Interviewer: The target is a PD-(D/E)XK nuclease superfamily protein from Halanaerobium, possibly a single domain of it, and the binder is a 113-residue nanobody, both numbered sequentially.

The target sequence is MTEAEMVKICYDKFKVNNNYKNIIREVPFLSRSIDMVLVTHKNEIVSIEFKLKNWKQAIKQALDHKNGADRAYICMPEPPTGFNKLFIEELKERGIGLIEFNPADDAINFIIEAEKNDNRWFPNINSLKDIVNRIANKKIFAI

The starting nanobody is DVQLQASGGGSVQAGGSLRLSCVASQNIDDFIDTGWYRQVPGSQRERVALIFVDKTFYAGSVEGRFTISRDNAKNSIYLQMNNLKPEDSAVYYCRANDDGIYWGQGTQVTVSS

Folding the sequences together gives this model.
Amino acid sequence: MTEAEMVKICYDKFKVNNNYKNIIREVPFLSRSIDMVLVTHKNEIVSIEFKLKNWKQAIKQALDHKNGADRAYICMPEPPTGFNKLFIEELKERGIGLIEFNPADDAINFIIEAEKNDNRWFPNINSLKDIVNRIANKKIFAI
Amino acid sequence: DVQLQASGGGSVQAGGSLRLSCVASQNIDDFIDTGWYRQVPGSQRERVALIFVDKTFYAGSVEGRFTISRDNAKNSIYLQMNNLKPEDSAVYYCRANDDGIYWGQGTQVTVSS
């Protein structure tokens, strides 16, 4: 299974459950790209970084998301050794959430809830919200 | 090393109930997660139920019928299985994650029509 395949499966499942106002992939932010952004019906910006294995890099990228997102998640399959204690400690310390992807049945589970990010820099918040709103407006006009 | 002892399997008619038990050799408060898995011959082992920290998750096929629980005083994890169906027949394994995966020995559950 590739990262791209996992992203596609999760995208399709998030669309079906109707819990989100918008779901947007490959959102440009701070000279990088966020793999997926969920916009809740309360207009919260939720970022998701997808990784198959490298949880240290996933945390670095999710920390970058916290400059603009209200909540940041990492989505990973459980490794053969189980989730690492240090990884779980880092997630909890930084308020980053964890979504488990189960490749056996394609189930997704929010096993650690992300904390709301109160430390984000105000100009970065506006930048991400502006990008998301522009993408959402294109979808509205295209319908 | 963590040792897990699973028990409580057996034969039951469809619609019946069974309770599986798993006793750990150490304090289960230290585990990152605990769960029950099952395997039918010729298939991969599948997760049935999980406790991750203080949250529980179930496979769709057992939700509403199975309940995972823990008793920290007894270092034990349980799976209450109600309204059993023939497709629930499998070898059931408990699993714990304590900076590594530990498996109990399997206990057979057989549900006849």

Where is the site?

Designer: It spans the target's E78 to N84 loop, helix residues K85, I88 and K92, and strand residues including E100 and N109 to I112. All structures and effects on binding here are computed, not measured.

Interviewer: Should the nanobody substitution F52M be considered a predicted gain of binding?

Designer: Yes, it gains, and becomes the current lead. In CDR2, F52 lies against the target's I88, I111 and I112. Methionine gives up I112 but reaches F83, so a flexible chain may fit this hydrophobic patch better than a rigid ring.

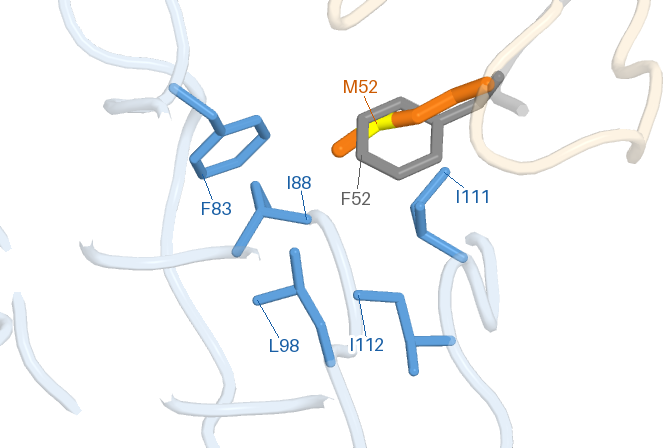
F52M near target F83, I88, I111 and I112, with the old side chain gray, the new one orange and target residues blue. Only one of the repeated predictions is pictured each time, with dashes for its possible hydrogen bonds; a bond that most other predictions lack is treated as absent in the text.

Interviewer: Could K55Y+G100L boost predicted binding?

Designer: No, it likely reduces it sharply. K55 in CDR2 forms a salt bridge with target E113 and a hydrogen bond to the F110 backbone, while G100 in CDR3 grazes T81. The candidate has no reliable placement, so lost charge and added bulk are only suspects.

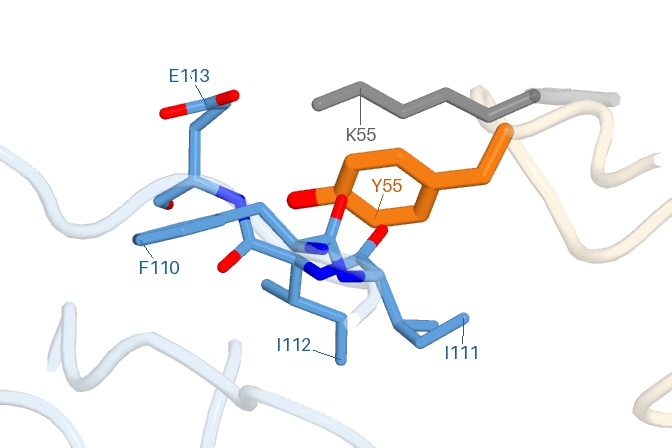
K55Y overlaid on the earlier pose, near target F110 and E113.

Interviewer: Would I32V+M52F compromise the modelled hold?

Designer: Yes, severely, leaving no dependable pose. This undoes the methionine gain and shortens I32, a CDR1 residue resting on target K85. The starting design docks with F52, so the shorter valine probably contributes.

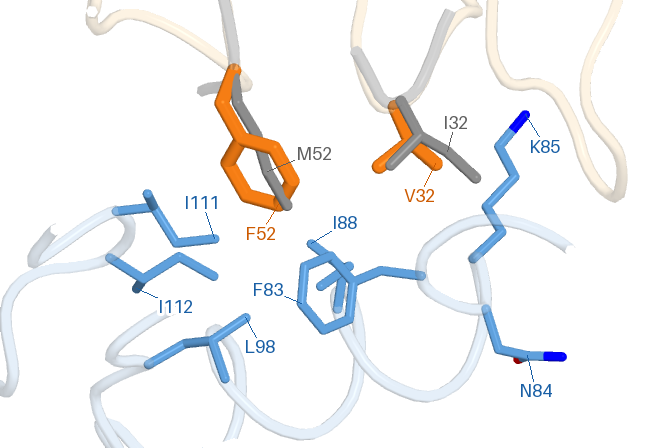
I32V+M52F near target F83, K85, I88 and I111.

Interviewer: Tell me whether F57I+N97L gains or loses predicted affinity.

Designer: It loses heavily, and its position is uncertain. F57 in CDR2 covers target N109, F110 and I111. N97 in CDR3 touches G82 and hydrogen-bonds to the F83 backbone, which a leucine side chain cannot do. Either substitution could be responsible.

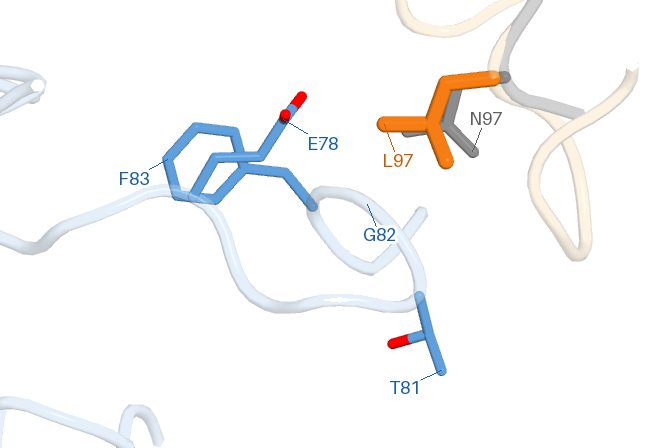
N97L overlaid on the earlier pose, near target G82 and F83.

Interviewer: Does F57W+N97R count as a gain in the predictions?

Designer: No, it is a large loss, without a trustworthy pose. Both side chains grow, so crowding is plausible against either the target's N109 to I111 strand or its loop.

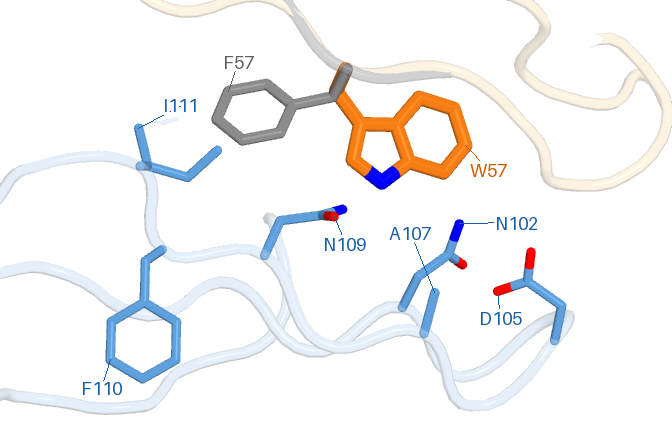
F57W overlaid on the earlier pose, near target N109, F110 and I111.

Interviewer: Might D33Y+F57Y strengthen computed binding?

Designer: No, it likely weakens it greatly. D33 in CDR1 sits near the like-charged target E78. Tyrosine removes that charge but adds bulk, while position 57 gains a hydroxyl. No convincing complex emerges to show which matters.

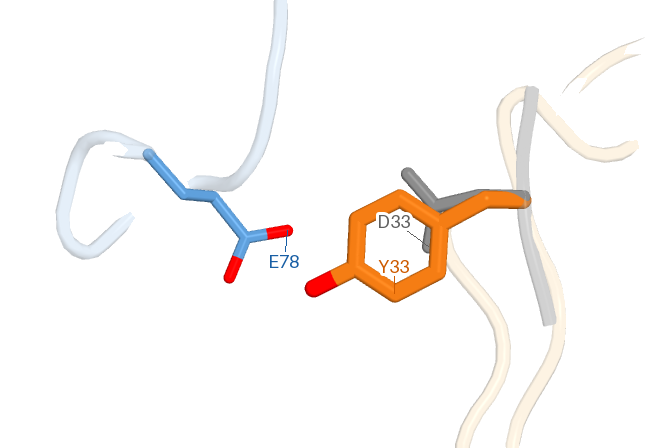
D33Y overlaid on the earlier pose, near target E78.

Interviewer: Would I32T+I101R loosen the predicted hold?

Designer: Yes, considerably, and the docking is unresolved. I32 leans on target K85, and I101 in CDR3 on T81 and G82. Both become polar, which may spoil contacts suited to hydrocarbon side chains.

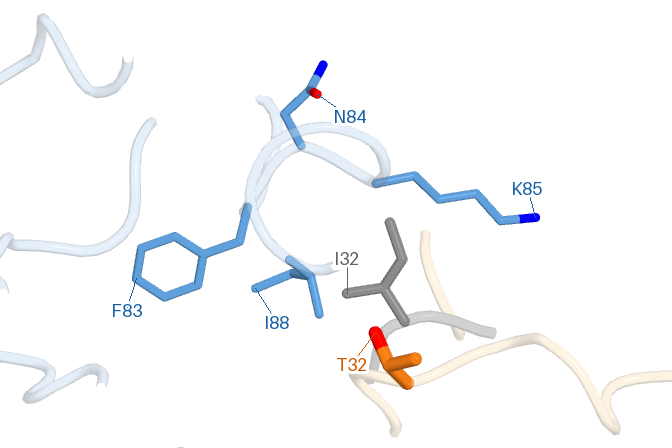
I32T overlaid on the earlier pose, near target K85 and I88.

Interviewer: Does F57I alone gain or lose modelled affinity?

Designer: It loses, with no reliable pose. In this background, isoleucine may not make up for the ring's coverage of target N109 to I111. The drop is smaller than for F57I+N97L, suggesting that N97L does harm of its own.

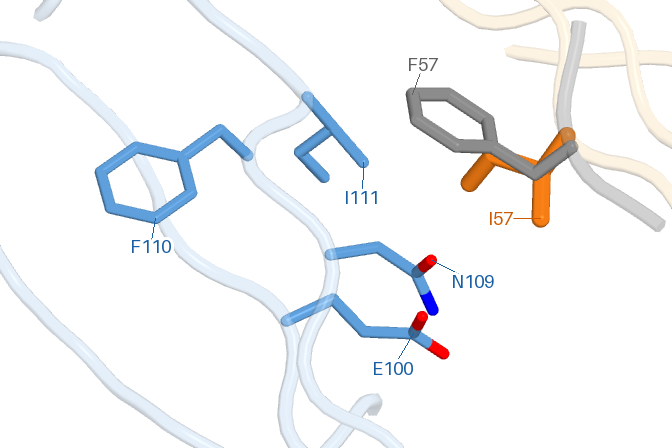
F57I near target N109, F110 and I111.

Interviewer: Should D30Q+R95K be considered a predicted gain?

Designer: No, it loses badly and cannot be placed with confidence. D30 in CDR1 only brushes target K85, whereas R95 in CDR3 forms a salt bridge with E78. Lysine keeps the charge but lacks arginine's reach and forked tip, a possible cause that the pair cannot establish.

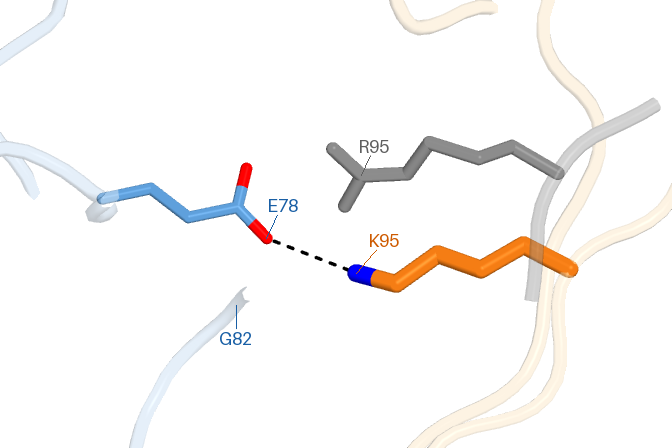
R95K near target E78 and G82.

Interviewer: Could V53L+I101L boost expected binding?

Designer: Yes, greatly, and it becomes the current lead, retaining M52. V53 in CDR2 touches target K92 and I112, and the longer leucine adds I88. L101 lies on T81 and G82, as isoleucine does. Fuller hydrophobic packing may explain the gain, but neither substitution can claim it alone.

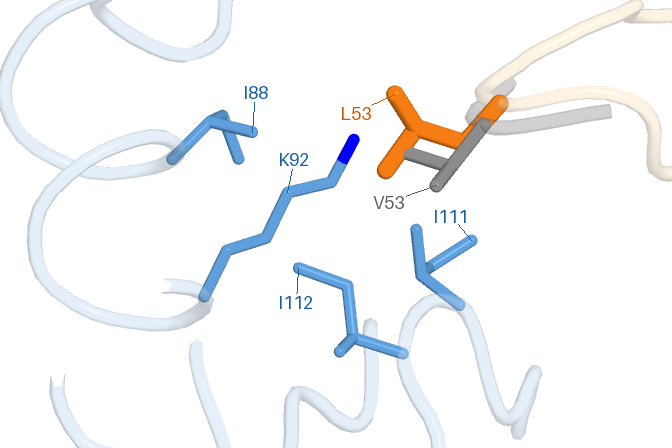
V53L near target I88, K92 and I112.

Interviewer: Would D33S+F57I compromise the computed hold?

Designer: Unlikely; it probably tightens, and both substitutions join the current lead. Serine removes the negative charge beside target E78, while I57 keeps only the N109 contact. Nanobody I32 picks up F83 and I88, and framework R47 gains a salt bridge to E78. In exchange, M52 leaves I88, L53 leaves K92, and K55 loses its bond to F110.

Interviewer: How does that square with F57I alone?

Designer: Relief of charge repulsion may outweigh a cost at 57. However, the background now includes L53 and L101, which could change what suits that position.

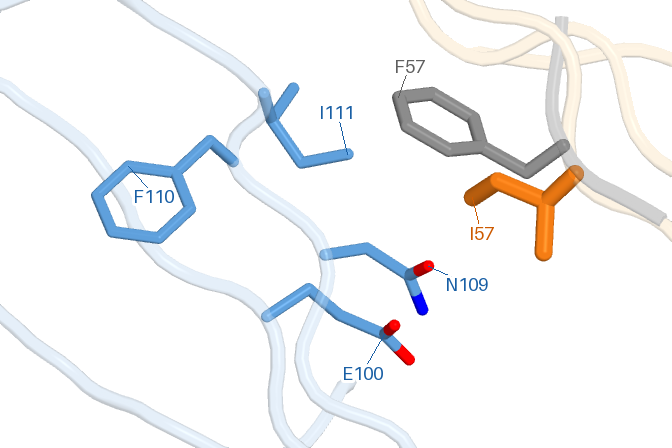
F57I near target N109, F110 and I111.

Interviewer: Tell me whether I32P+S33Y gains or loses predicted affinity.

Designer: It loses a great deal, and no credible pose remains. I32 now contacts target F83, K85 and I88, and proline could disturb both that packing and the CDR1 backbone. Tyrosine may also be too large where S33 just skims E78.

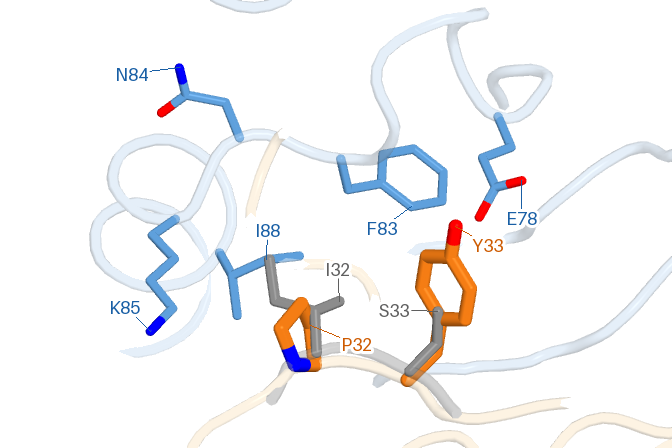
I32P+S33Y overlaid on the earlier pose, near target E78, F83, K85 and I88.

Interviewer: Is N97G a gain-of-binding candidate in the model?

Designer: No, it loses. Glycine makes no lasting target contact, giving up the G82 packing and the hydrogen bond to the F83 backbone. Nanobody D99 settles against K85, apparently without compensating.

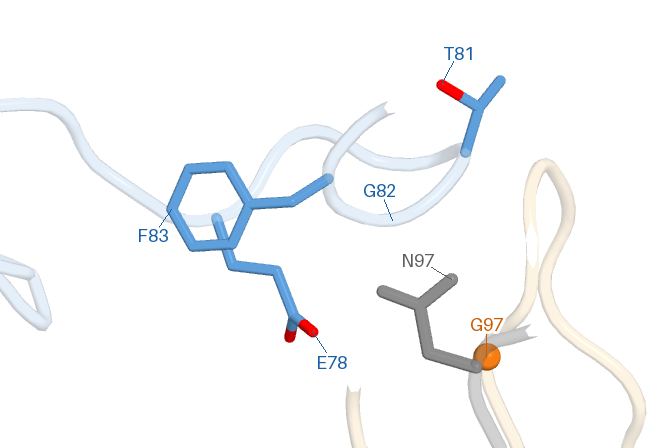
N97G near target G82 and F83.

Interviewer: Could D99E boost predicted binding?

Designer: No, it likely stays level, so the current lead keeps D99. That CDR3 aspartate hardly reaches target K85. The longer glutamate rests against it, but the added contact brings no evident benefit.

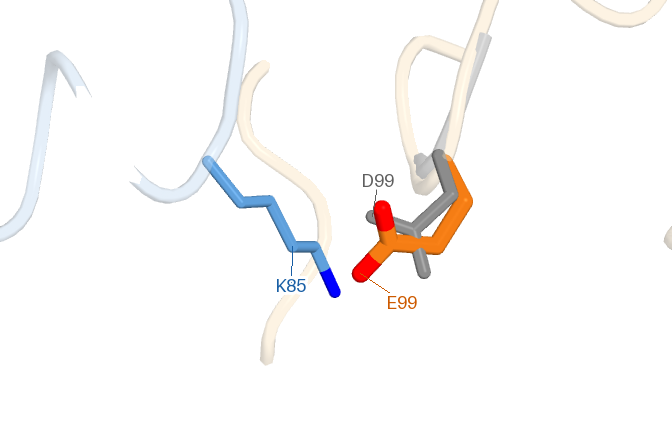
D99E near target K85.

Interviewer: Would I57F+G100E weaken the modelled hold?

Designer: Yes, substantially. The restored ring adds target I111 to its N109 contact, and glutamate at 100, like glycine, only grazes T81. Nanobody K55 and D99 regain backbone hydrogen bonds to F110 and K85, respectively, but K55 leaves I111, I32 shifts from F83 to N84, and D98 loses its salt bridge to K85. Those losses may dominate, though neither substitution is isolated.

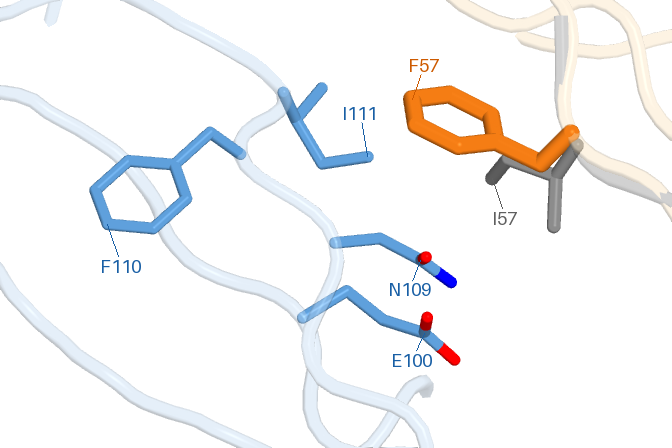
I57F near target N109 and I111.

Interviewer: Does N97M gain or lose computed affinity?

Designer: It loses sharply, with no settled pose. Methionine cannot replace asparagine's hydrogen bond to the target's F83 backbone. It fares worse than glycine, suggesting that bulk beside G82 adds a further penalty.

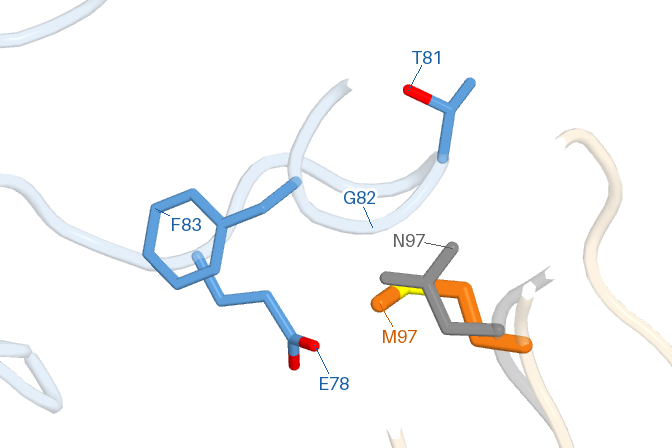
N97M overlaid on the earlier pose, near target G82 and F83.

Interviewer: Should I32Y+L101I be considered a predicted gain?

Designer: No, it is a major loss, and the placement is unreliable. Tyrosine may crowd target F83, K85 and I88. L101 lies on T81 and G82 with a backbone-to-backbone hydrogen bond to T81, an arrangement that isoleucine's earlier branching might disturb. Their shares remain unknown.

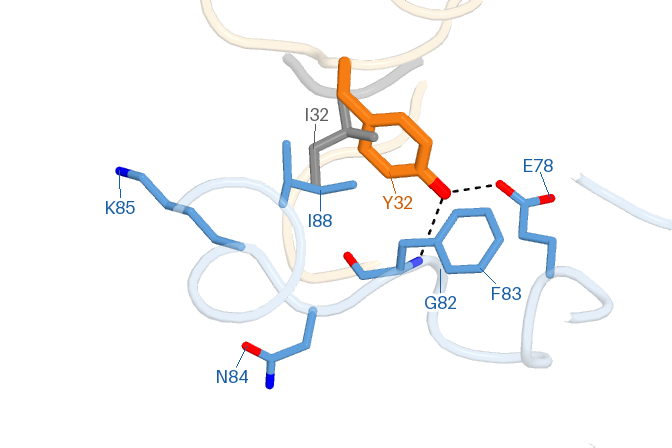
I32Y near target F83, K85 and I88.

Interviewer: Which design comes out best overall?

Designer: The one carrying D33S+F52M+V53L+F57I+I101L. Its predicted binding is far better than the start's, and its interface is modelled with confidence.

Its sequence is DVQLQASGGGSVQAGGSLRLSCVASQNIDDFISTGWYRQVPGSQRERVALIMLDKTIYAGSVEGRFTISRDNAKNSIYLQMNNLKPEDSAVYYCRANDDGLYWGQGTQVTVSS

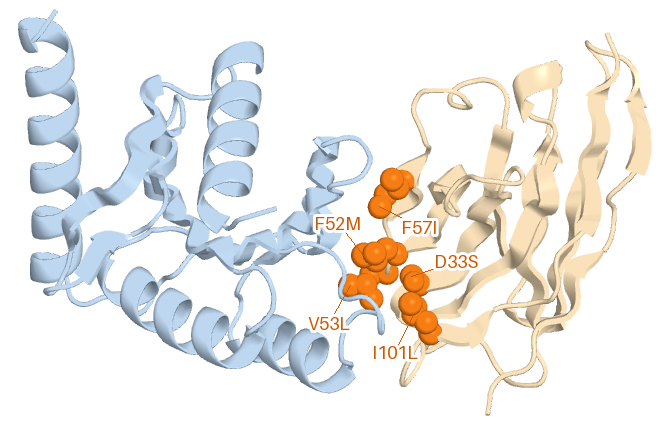
The final complex, with the target pale blue, the nanobody pale orange and side chains that differ from the start as orange spheres.

Interviewer: What does this target want from a binder?

Designer: The predictions favor aliphatic or flexible hydrophobic side chains, I32, M52 and L53, over the target's F83, I88, I111 and I112 patch. Along the target loop, they favor N97 bonding to the F83 backbone and L101 lying on T81 and G82. Complementary charges surround these contacts: nanobody R47 pairs with E78 and E100, R95 with E78, and D98 with K85. A small, neutral residue at 33 appears to suit E78, while isoleucine at 57, against N109, depends on context.

The predictions argue most directly against replacing N97. Every candidate that changes I32 or puts a larger residue at 100 also fares poorly, as do those with tyrosine at 33, though that evidence comes only from paired substitutions.